# Minibinder mutations at a tryptophan-bearing site of a tetracycline repressor-like protein

A tryptophan flanked by phenylalanines marked one side of the target site, with a histidine and several charged residues lying beyond it. The target was a tetracyclin repressor-like C-terminal domain-containing protein from an Acidobacteriota bacterium, and the binder was a three-helix protein of 91 residues. All structures and binding outcomes were predictions, with no affinity measurements behind them.

Target sequence: MAFEHAWREAFAARQTDLDVIPNSVDKIKQLVTNFVERRPAIPGGCPLLNTAVDADDGNPLLRDHARKALKAWQDRIESMIAEGIRSGEIRRGADTRRAANLIIASLEGALMIARLERSDQALQDAAAHLHDYIETELRNQKRK

Starting binder: SWIDAFFERLEAIYARSEAAIARGDGSPESSDSVLREFDDLWDSVLERAKENGDDSDEGWALLWFVSFSITSLFRRYRRARRRRRRRRRRR

Folding the sequences together gives this model.
């Protein structure tokens, strides 16, 4: 009822399903695009970031949840990069953890800025820069 | 279907939390109990998402939605505690 409605408002309007994208580099670029375009209106920014820095200090359950959610997000992105390395679509020199953290930090930071400025410009800029980073630093450019 | 079961569980947890807030039970014990239920639900969705693979967006989108629900609930309890503190100060 109310939760299915919130689900439709916040999440069902996905732009592109990752399942239909065969190339790992293009999947990761689409993950970034989906984050920027799918995000719901949340007062004060992303719930993950807000939980991590929330000054209501005494709740270890909330902090532990935020840690688990961050790790799950990191693990998902790292797994996508590792699969791209195995398939040859991503260069073998790519540092999977470093790349995942850059993507997460850039998106979370941009979301915070966009919320404070009441403008999507920071999110659009971050997505464009991440697309360039993913293309130039992850894609296997070898010609054989 | 498992998604129908998921929404039933989610609605049941919210109904209990709303009842506790309506009774004025904003204690850490009450909020922690509900947060544990949400965290257990989150873990079960994570297991489902891993079974369907990293490319499946449904499971991963539901994880984000549960995390949003946890954060939303926490903010409701925080507001209730602030209102209690303000009433005691106006005494």
């Amino acid at each position: 009822m109310a939760f299915e409605h919130a689900w439709r408002e916040a999440f069902a309007a996905r732009q592109t399903d990752l399942d239909v994208i065969p190339n790992s580099v293009d999947k990761i670029k689409q993950l970034v695009t989906n984050f920027v375009e799918r995000r719901p209106a949340i007062p004060g920014g992303c719930p993950l970031l807000n939980t991590a820095v929330d000054a209501d200090d005494g709740n270890p359950l909330l902090r532990d949840h935020a840690r688990k959610a961050l790790k799950a997000w990191q693990d998902r992105i790292e797994s996508m990069i590792a699969e791209g390395i195995r398939s040859g679509e991503i260069r073998r020199g790519a540092d999977t953890r470093r790349a995942a953290n850059l993507i997460i930090a850039s998106l979370e930071g941009a979301l915070m800025i966009a919320r404070l400025e009441r403008s999507d410009q920071a999110l659009q800029d971050a997505a464009a820069h991440l697309h360039d980073y993913i293309e130039t630093e992850l894609r296997n450019q070898k010609r054989k | 279907s498992w998604i129908d079961a998921f929404f039933e569980r989610l609605e049941a947890i919210y109904a209990r939390s709303e009842a506790a807030i309506a009774r004025g039970d904003g204690s850490p014990e009450s909020s922690d109990s509900v947060l544990r239920e949400f965290d257990d639900l989150w873990d079960s969705v994570l297991e489902r998402a891993k079974e369907n693979g990293d490319d499946s967006d449904e499971g991963w989108a539901l994880l984000w939605f549960v995390s949003f629900s946890i954060t939303s609930l926490f903010r409701r309890y925080r507001r209730a505690r602030r209102r209690r503190r303000r009433r005691r100060r106006r005494r």

Each candidate carried mutations in the binder and was compared with the baseline, the best design up to that point.

## The aromatic patch and the flanks of the site

The first candidate combined p.Phe65Leu with p.Arg81Lys, both in helix 3. Binder Phe65 had rested against target Phe3, Ala6, Trp7 and Phe11, while Arg81 had no lasting contact. This form was predicted to grip the target less tightly. The pose shifted and the leucine reached only target Phe3 and Trp7, suggesting that it covered the aromatic patch less well than a ring.

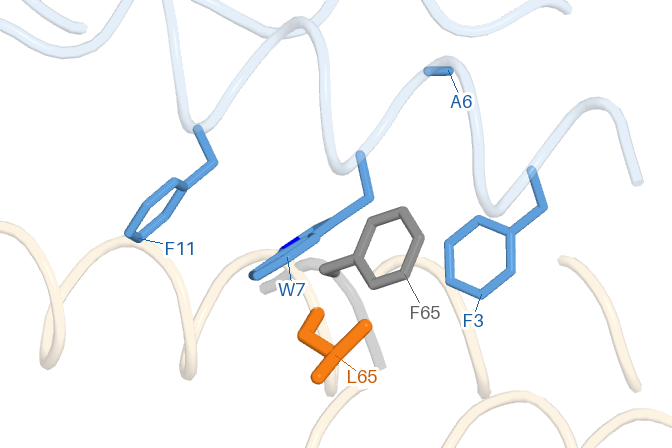
Binder p.Phe65Leu beside target Phe3, Ala6, Trp7 and Phe11, with the old side chain in gray, the new one in orange and target residues in blue. Only one of the repeated predictions is pictured each time, with dashes for its possible hydrogen bonds; the discussion ignores those that don't recur across predictions.

Next came p.Leu35Glu and p.Arg81Val. Binder Leu35, in helix 2, had only grazed target Asn59 and Leu61. Were these mutations adopted, the target was expected to be held far more weakly. No reliable pose emerged. A charge beside the target's leucine may have been costly, although such light original contacts offered little explanation.

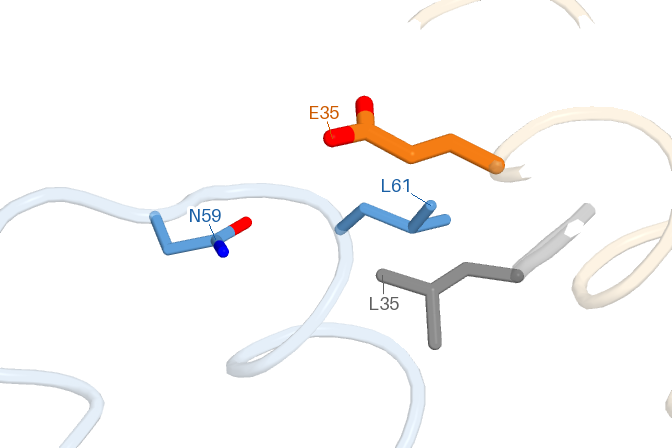
Binder p.Leu35Glu near target Asn59 and Leu61.

The mutations p.Tyr14Glu and p.Arg78Ser replaced a helix 1 tyrosine lying on target Phe3 and a helix 3 arginine paired with target Asp54. When they were introduced, predicted binding held steady. The glutamate still touched target Phe3, while the serine lost the salt bridge, which therefore appeared dispensable.

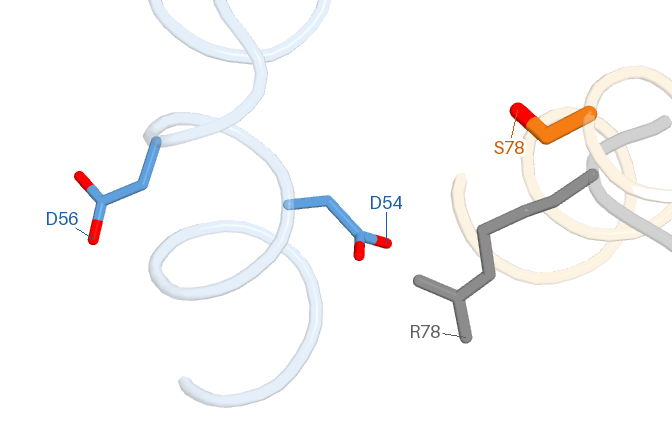
Binder p.Arg78Ser near target Asp54 and Asp56.

Another candidate carried p.Trp60Gln and p.Thr71Val in helix 3. Binder Trp60 had covered target Ala72 and Arg76, and Thr71 had touched target Pro47 and hydrogen-bonded to target Thr51. This form gripped about as tightly in the model. The glutamine stayed against target Arg76 and the valine met target Asn50 and Thr51, so packing perhaps made up for the lost hydrogen bond.

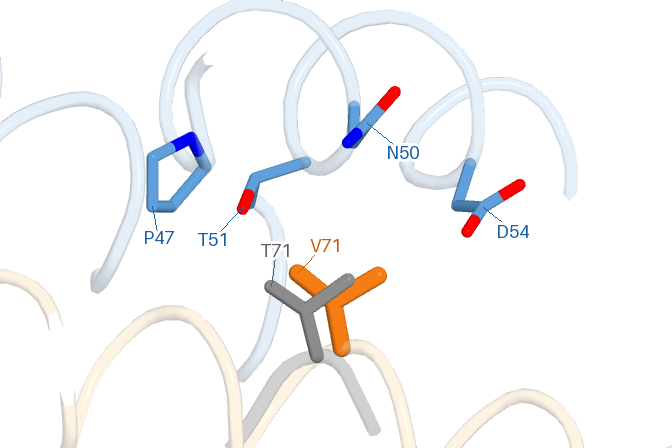
Binder p.Thr71Val among target Pro47, Asn50, Thr51 and Asp54.

The same tryptophan and the phenylalanine on the aromatic patch were then changed by p.Trp60Leu and p.Phe65Gly. With both adopted, a weaker hold was predicted. The leucine retained only target Arg76, and the glycine scarcely reached target Trp7. Glycine probably left the patch uncovered and loosened helix 3, though the leucine may have contributed.

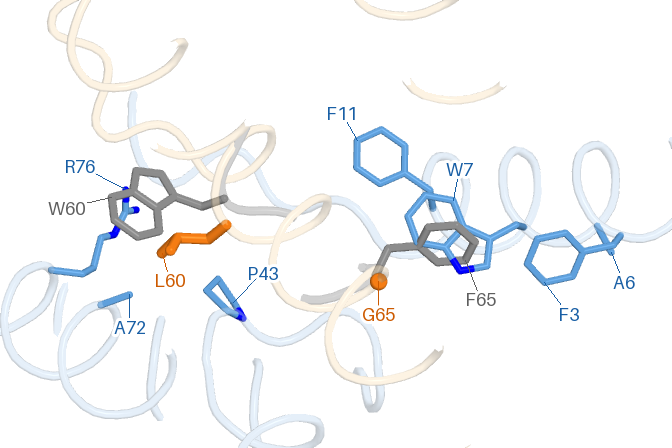
Binder p.Phe65Gly and p.Trp60Leu with target Phe3, Trp7, Phe11, Ala72 and Arg76.

The pair p.Leu10Met and p.Ser69Leu altered a helix 1 leucine touching target Phe3 and a helix 3 serine with no persistent partner. On their introduction, predicted binding improved, and this candidate became the baseline. Both new side chains lay against target Phe3. Enclosing that ring with more nonpolar surface was a plausible cause, but neither mutation was tested alone.

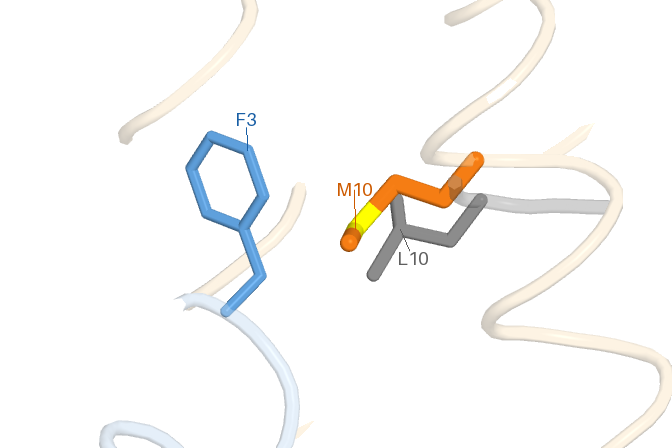
Binder p.Leu10Met beside target Phe3.

## Around target His65

One candidate joined p.Trp60Leu to p.Ser67Val. Besides the tryptophan on target Ala72 and Arg76, it replaced a helix 3 serine that touched target Pro47 and hydrogen-bonded to target His65. This form was predicted to grip far less tightly. It had no dependable pose, so the contribution of each mutation could not be read from contacts.

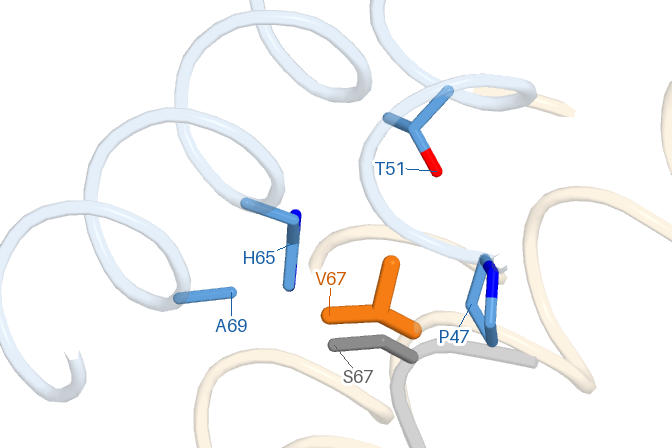
Binder p.Ser67Val near target Pro47, Thr51, His65 and Ala69.

The mutation p.Ser67Val was also paired with p.Asp39Ala. Like the serine, binder Asp39 in helix 2 had hydrogen-bonded to target His65, and it had also formed a salt bridge with target Lys68. Had these been adopted, the modelled hold would have been much weaker. The alanine lost its contacts and the valine kept only target Pro47. Neither could hydrogen-bond through its side chain, which probably deprived the histidine of polar partners.

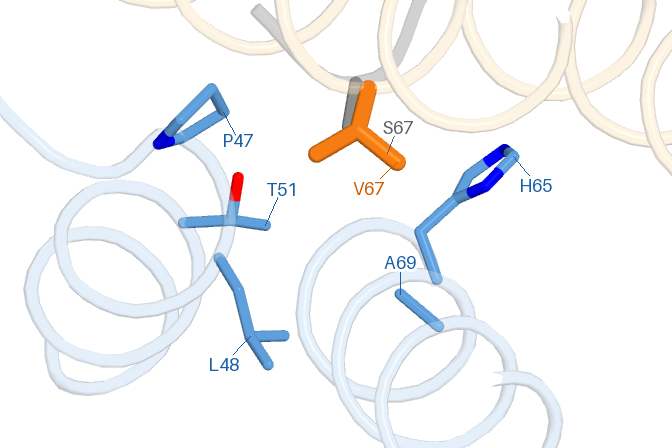
Binder p.Ser67Val with target Pro47, Leu48, Thr51, His65 and Ala69.

Further along helix 2 were p.Trp42Lys and p.Asp43Pro. The tryptophan had spanned target His65, Lys68, Ala69 and Ala72, and the aspartate had paired with target Lys68. When these entered the baseline, predicted binding declined sharply. No convincing pose was found. Proline may have disrupted the helix, and lysine would have brought a like charge toward target Lys68.

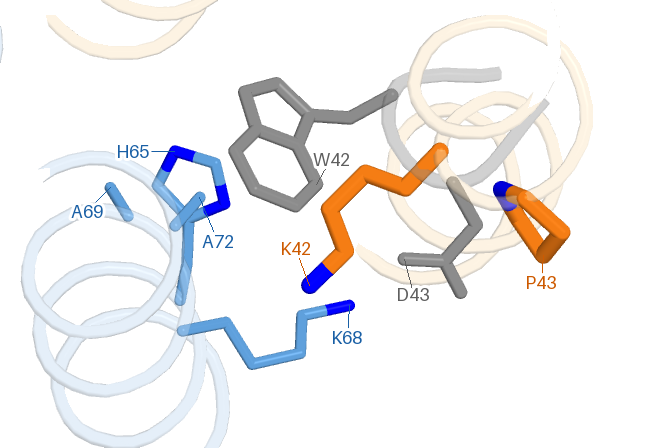
Binder p.Trp42Lys and p.Asp43Pro, overlaid on the earlier design's pose, beside target His65, Lys68, Ala69 and Ala72.

The candidate with p.Trp42Phe and p.Phe74Tyr changed that tryptophan again, along with a helix 3 ring set against target Asp54, Asn59 and Leu62. Its computed grip was about equally tight. Binder Phe42 kept its predecessor's contacts except target Ala72, while Tyr74 added a hydrogen bond to target Asp57. Aromatic packing, largely preserved, apparently sufficed.

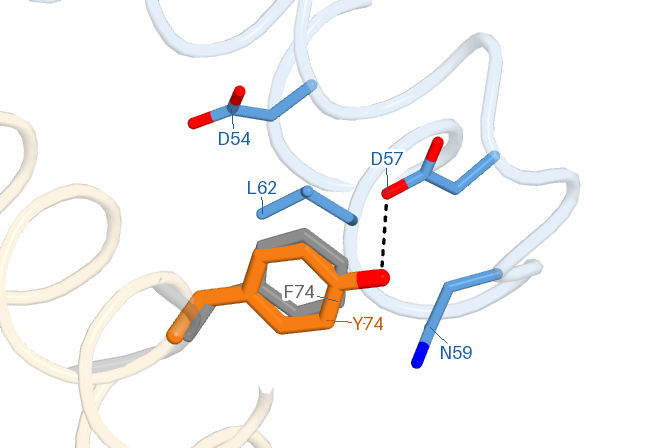
Binder p.Phe74Tyr among target Asp54, Asp57, Asn59 and Leu62.

## The charged edges and the adjoining nonpolar surface

The mutations p.Asp57Gln and p.Phe74Trp changed both ends of the contact face of helix 3. Binder Asp57 had touched target Arg14 and Leu18 and paired with target Arg76, while Phe74 sat on target Asp54, Asn59 and Leu62. With these adopted, an equally tight hold was expected. The tryptophan kept the same neighbours. The glutamine hydrogen-bonded to target Gln15, possibly offsetting the lost salt bridge.

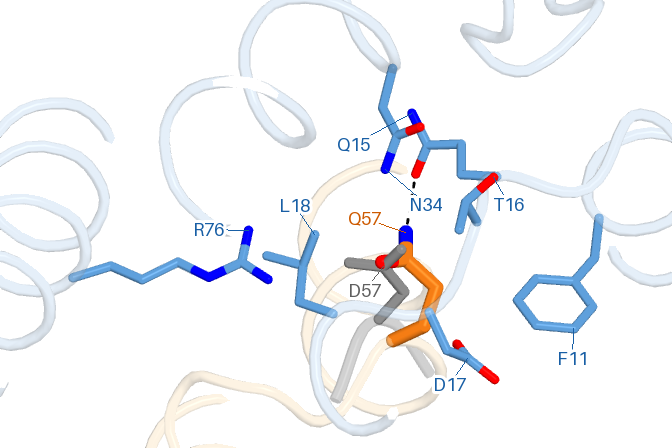
Binder p.Asp57Gln near target Gln15, Asp17, Leu18 and Arg76.

That aspartate was next replaced through p.Asp57Glu, together with p.Arg75Ala, which removed a helix 3 arginine touching target Asn50 and paired with target Asp54. Predicted binding was essentially unchanged. The glutamate kept the bridge to target Arg76 and formed hydrogen bonds with target Asp17 and Asn34, whereas the alanine lost contact. Gain and loss may have cancelled, or both may have been minor.

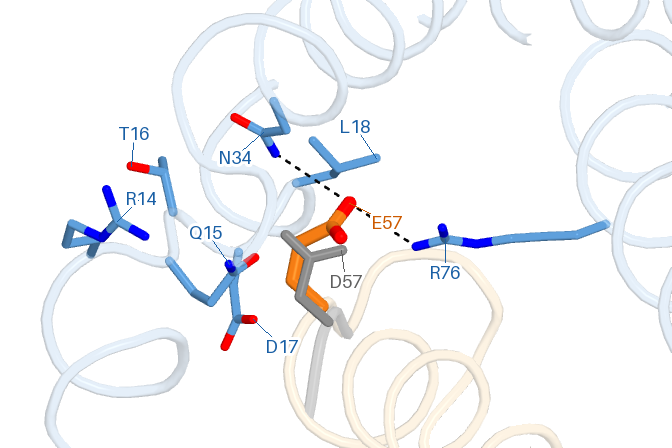
Binder p.Asp57Glu near target Gln15, Asp17, Leu18, Asn34 and Arg76.

In p.Trp64Met with p.Arg75Thr, the same arginine was exchanged alongside a helix 3 tryptophan resting on target Cys46 and Pro47. This form was predicted to grip just as tightly. The methionine settled against target Phe11 and the threonine found no steady partner, suggesting that neither original side chain was essential.

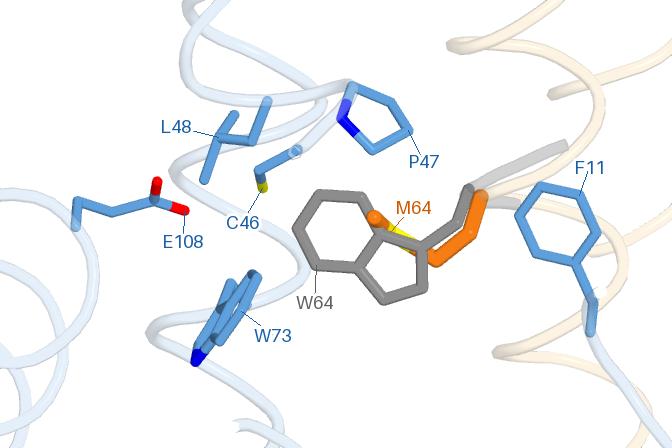
Binder p.Trp64Met near target Phe11, Cys46 and Pro47.

Another candidate held p.Phe65Glu and p.Arg78Ile. In this baseline, the phenylalanine had touched target Phe3, Trp7 and Ile42, and the arginine had bridged target Asp54 and Asp57. Were the pair adopted, the target was expected to be held more weakly. The pose moved, the isoleucine made no stable contact, and the glutamate hydrogen-bonded to target Trp7 and paired with target Arg14. Since serine had been tolerated at binder position 78, losing the ring was the likelier cause.

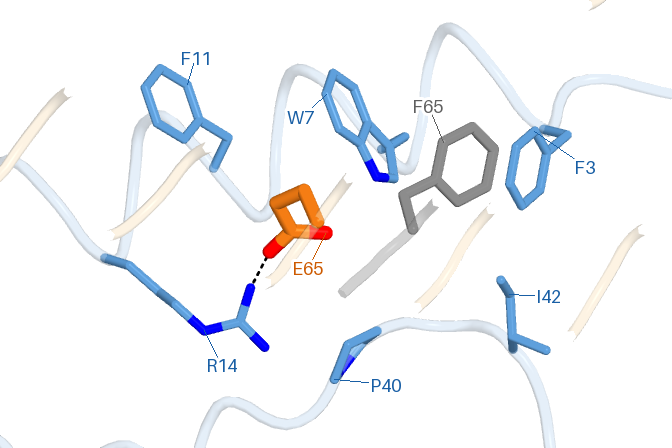
Binder p.Phe65Glu with target Phe3, Trp7, Phe11, Arg14 and Ile42.

The mutation p.Phe7Ile, at a helix 1 ring touching target Phe3, Glu4 and Trp7, was combined with p.Asp57Glu, at the aspartate paired with target Arg76. When these were introduced, predicted binding improved, and both were carried into the baseline. The isoleucine touched only target Trp7, while the glutamate bridged both target Arg38 and Arg76. Its longer reach may have helped, but it had brought no net gain alongside p.Arg75Ala and could not be credited alone.

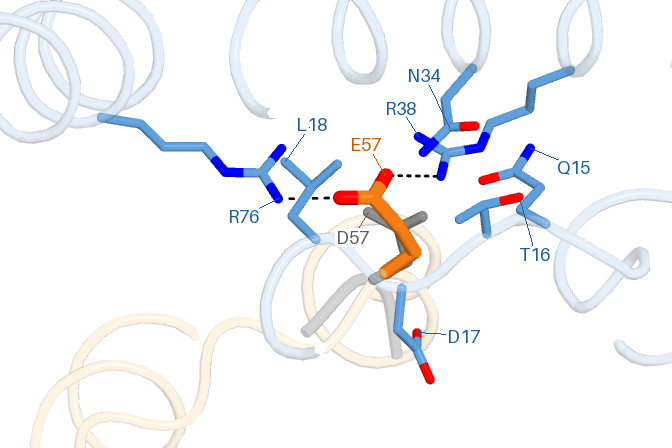
Binder p.Asp57Glu among target Gln15, Asp17, Leu18, Asn34, Arg38 and Arg76.

## From target Trp7 across the site

A further candidate carried p.Ala61Asp and p.Phe74Tyr. Binder Ala61, in helix 3, had touched target Trp7, and Phe74 still lay on target Asp54, Asn59 and Leu62. This form gripped about as tightly in the prediction. The aspartate touched target Phe11 and paired with target Arg38, which probably accommodated its charge. The tyrosine again hydrogen-bonded to target Asp57 without evident benefit.

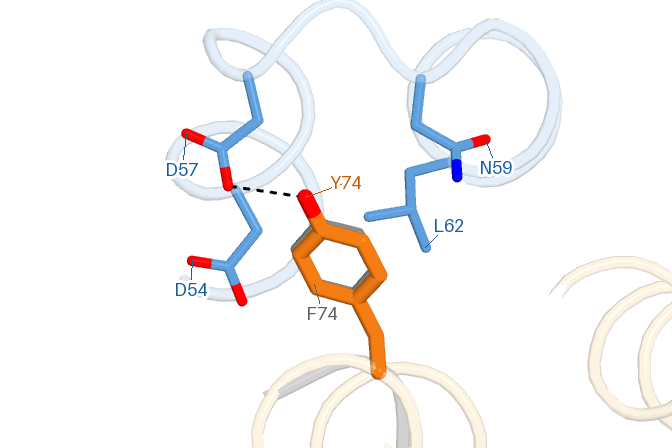
Binder p.Phe74Tyr beside target Asp54, Asp57, Asn59 and Leu62.

The pair p.Ala61Glu and p.Trp64Val changed that alanine and the tryptophan now lying on target Phe11, Arg38, Ile42 and Pro47. With both adopted, the computed hold was about the same. The valine kept these neighbours except target Ile42. Binder Glu61 gained a bridge to target Arg38 as Glu57 lost its own, so one acid seemingly stood in for the other.

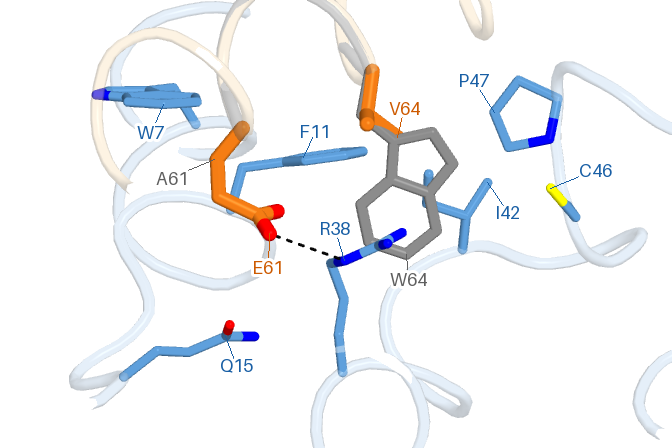
Binder p.Trp64Val and p.Ala61Glu with target Trp7, Phe11, Arg38, Ile42 and Pro47.

Next, p.Trp60Leu accompanied p.Ala61Asp. The tryptophan had covered target Ala72, Trp73 and Arg76, and the alanine had met target Trp7. On their introduction, predicted binding fell steeply. The leucine touched only target Arg76, and the aspartate paired with target Arg14. Earlier tolerance of the aspartate cast suspicion on the leucine, yet glutamine at position 60 had made the same reduced contact without penalty, so lost packing did not fully explain the result.

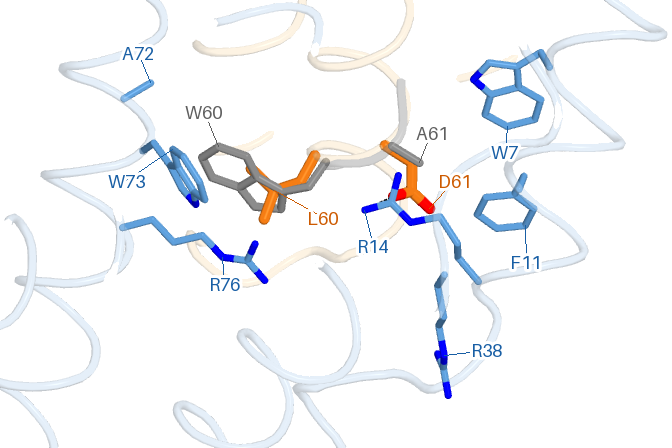
Binder p.Ala61Asp and p.Trp60Leu with target Trp7, Phe11, Arg14, Ala72, Trp73 and Arg76.

The mutations p.Trp42Phe and p.Ser72Val replaced the tryptophan over target His65, Lys68, Ala69 and Ala72, and a helix 3 serine without steady contact. This form was predicted to grip less tightly. The pose shifted, the valine met target Phe3, the phenylalanine retained only target His65, and binder Asp39 lost its bridge to target Lys68. Because p.Trp42Phe had been tolerated earlier, the valine or the combination may have displaced the binder.

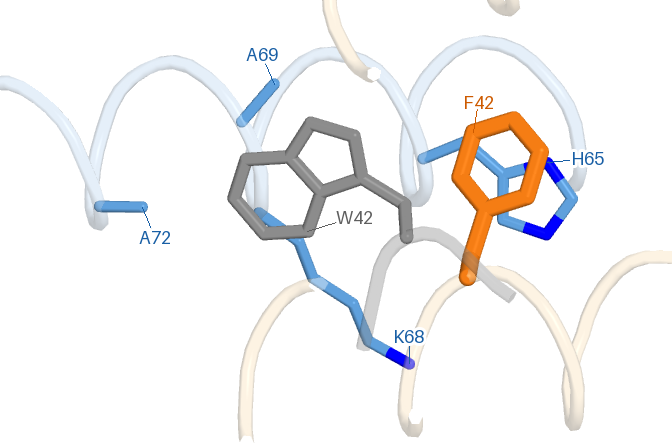
Binder p.Trp42Phe beside target His65, Lys68, Ala69 and Ala72.

## The interface as a whole

The best design carried p.Phe7Ile, p.Leu10Met, p.Asp57Glu and p.Ser69Leu. It was predicted to bind better than the starting binder, with a confidently modelled interface.

Final binder: SWIDAFIERMEAIYARSEAAIARGDGSPESSDSVLREFDDLWDSVLERAKENGDDSEEGWALLWFVSFLITSLFRRYRRARRRRRRRRRRR

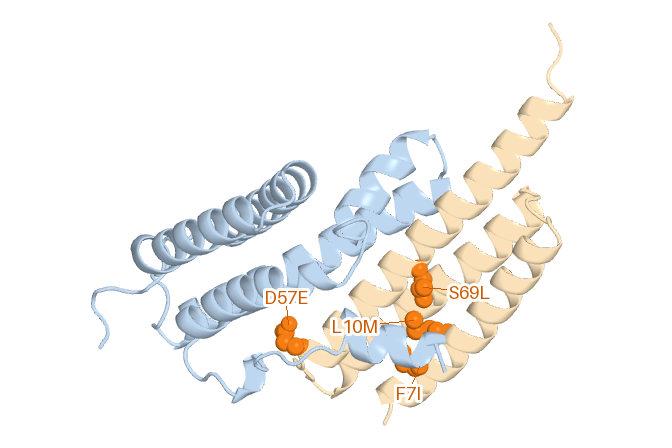
The final complex, with the target in pale blue, the binder in pale orange and side chains differing from the start as orange spheres.

Although mutations were always tested in pairs, the predictions favored a consistent pattern. Target Phe3, Trp7 and Phe11 were best covered by phenylalanine at binder position 65, supported by nonpolar side chains at 7, 10 and 69. Around target His65 and Lys68, the favored binder residues were hydrogen-bonding Ser67, acidic Asp39 and Asp43, and an aromatic ring at 42, preferably tryptophan. Near target Arg38 and Arg76, the best design placed binder Glu57 and Trp60. Binder position 74 accepted each aromatic residue tried, while 61, 64, 71, 75 and 78 allowed varied chemistry.

The predictions disfavored candidates that gave up binder Phe65, placed leucine at 60 or valine at 67 or 72, put glutamate at 35, or combined lysine at 42 with proline at 43. They favored a covered aromatic patch and polar partners for the target's histidine, whereas an added hydrogen bond or salt bridge elsewhere did not reliably improve modelled binding.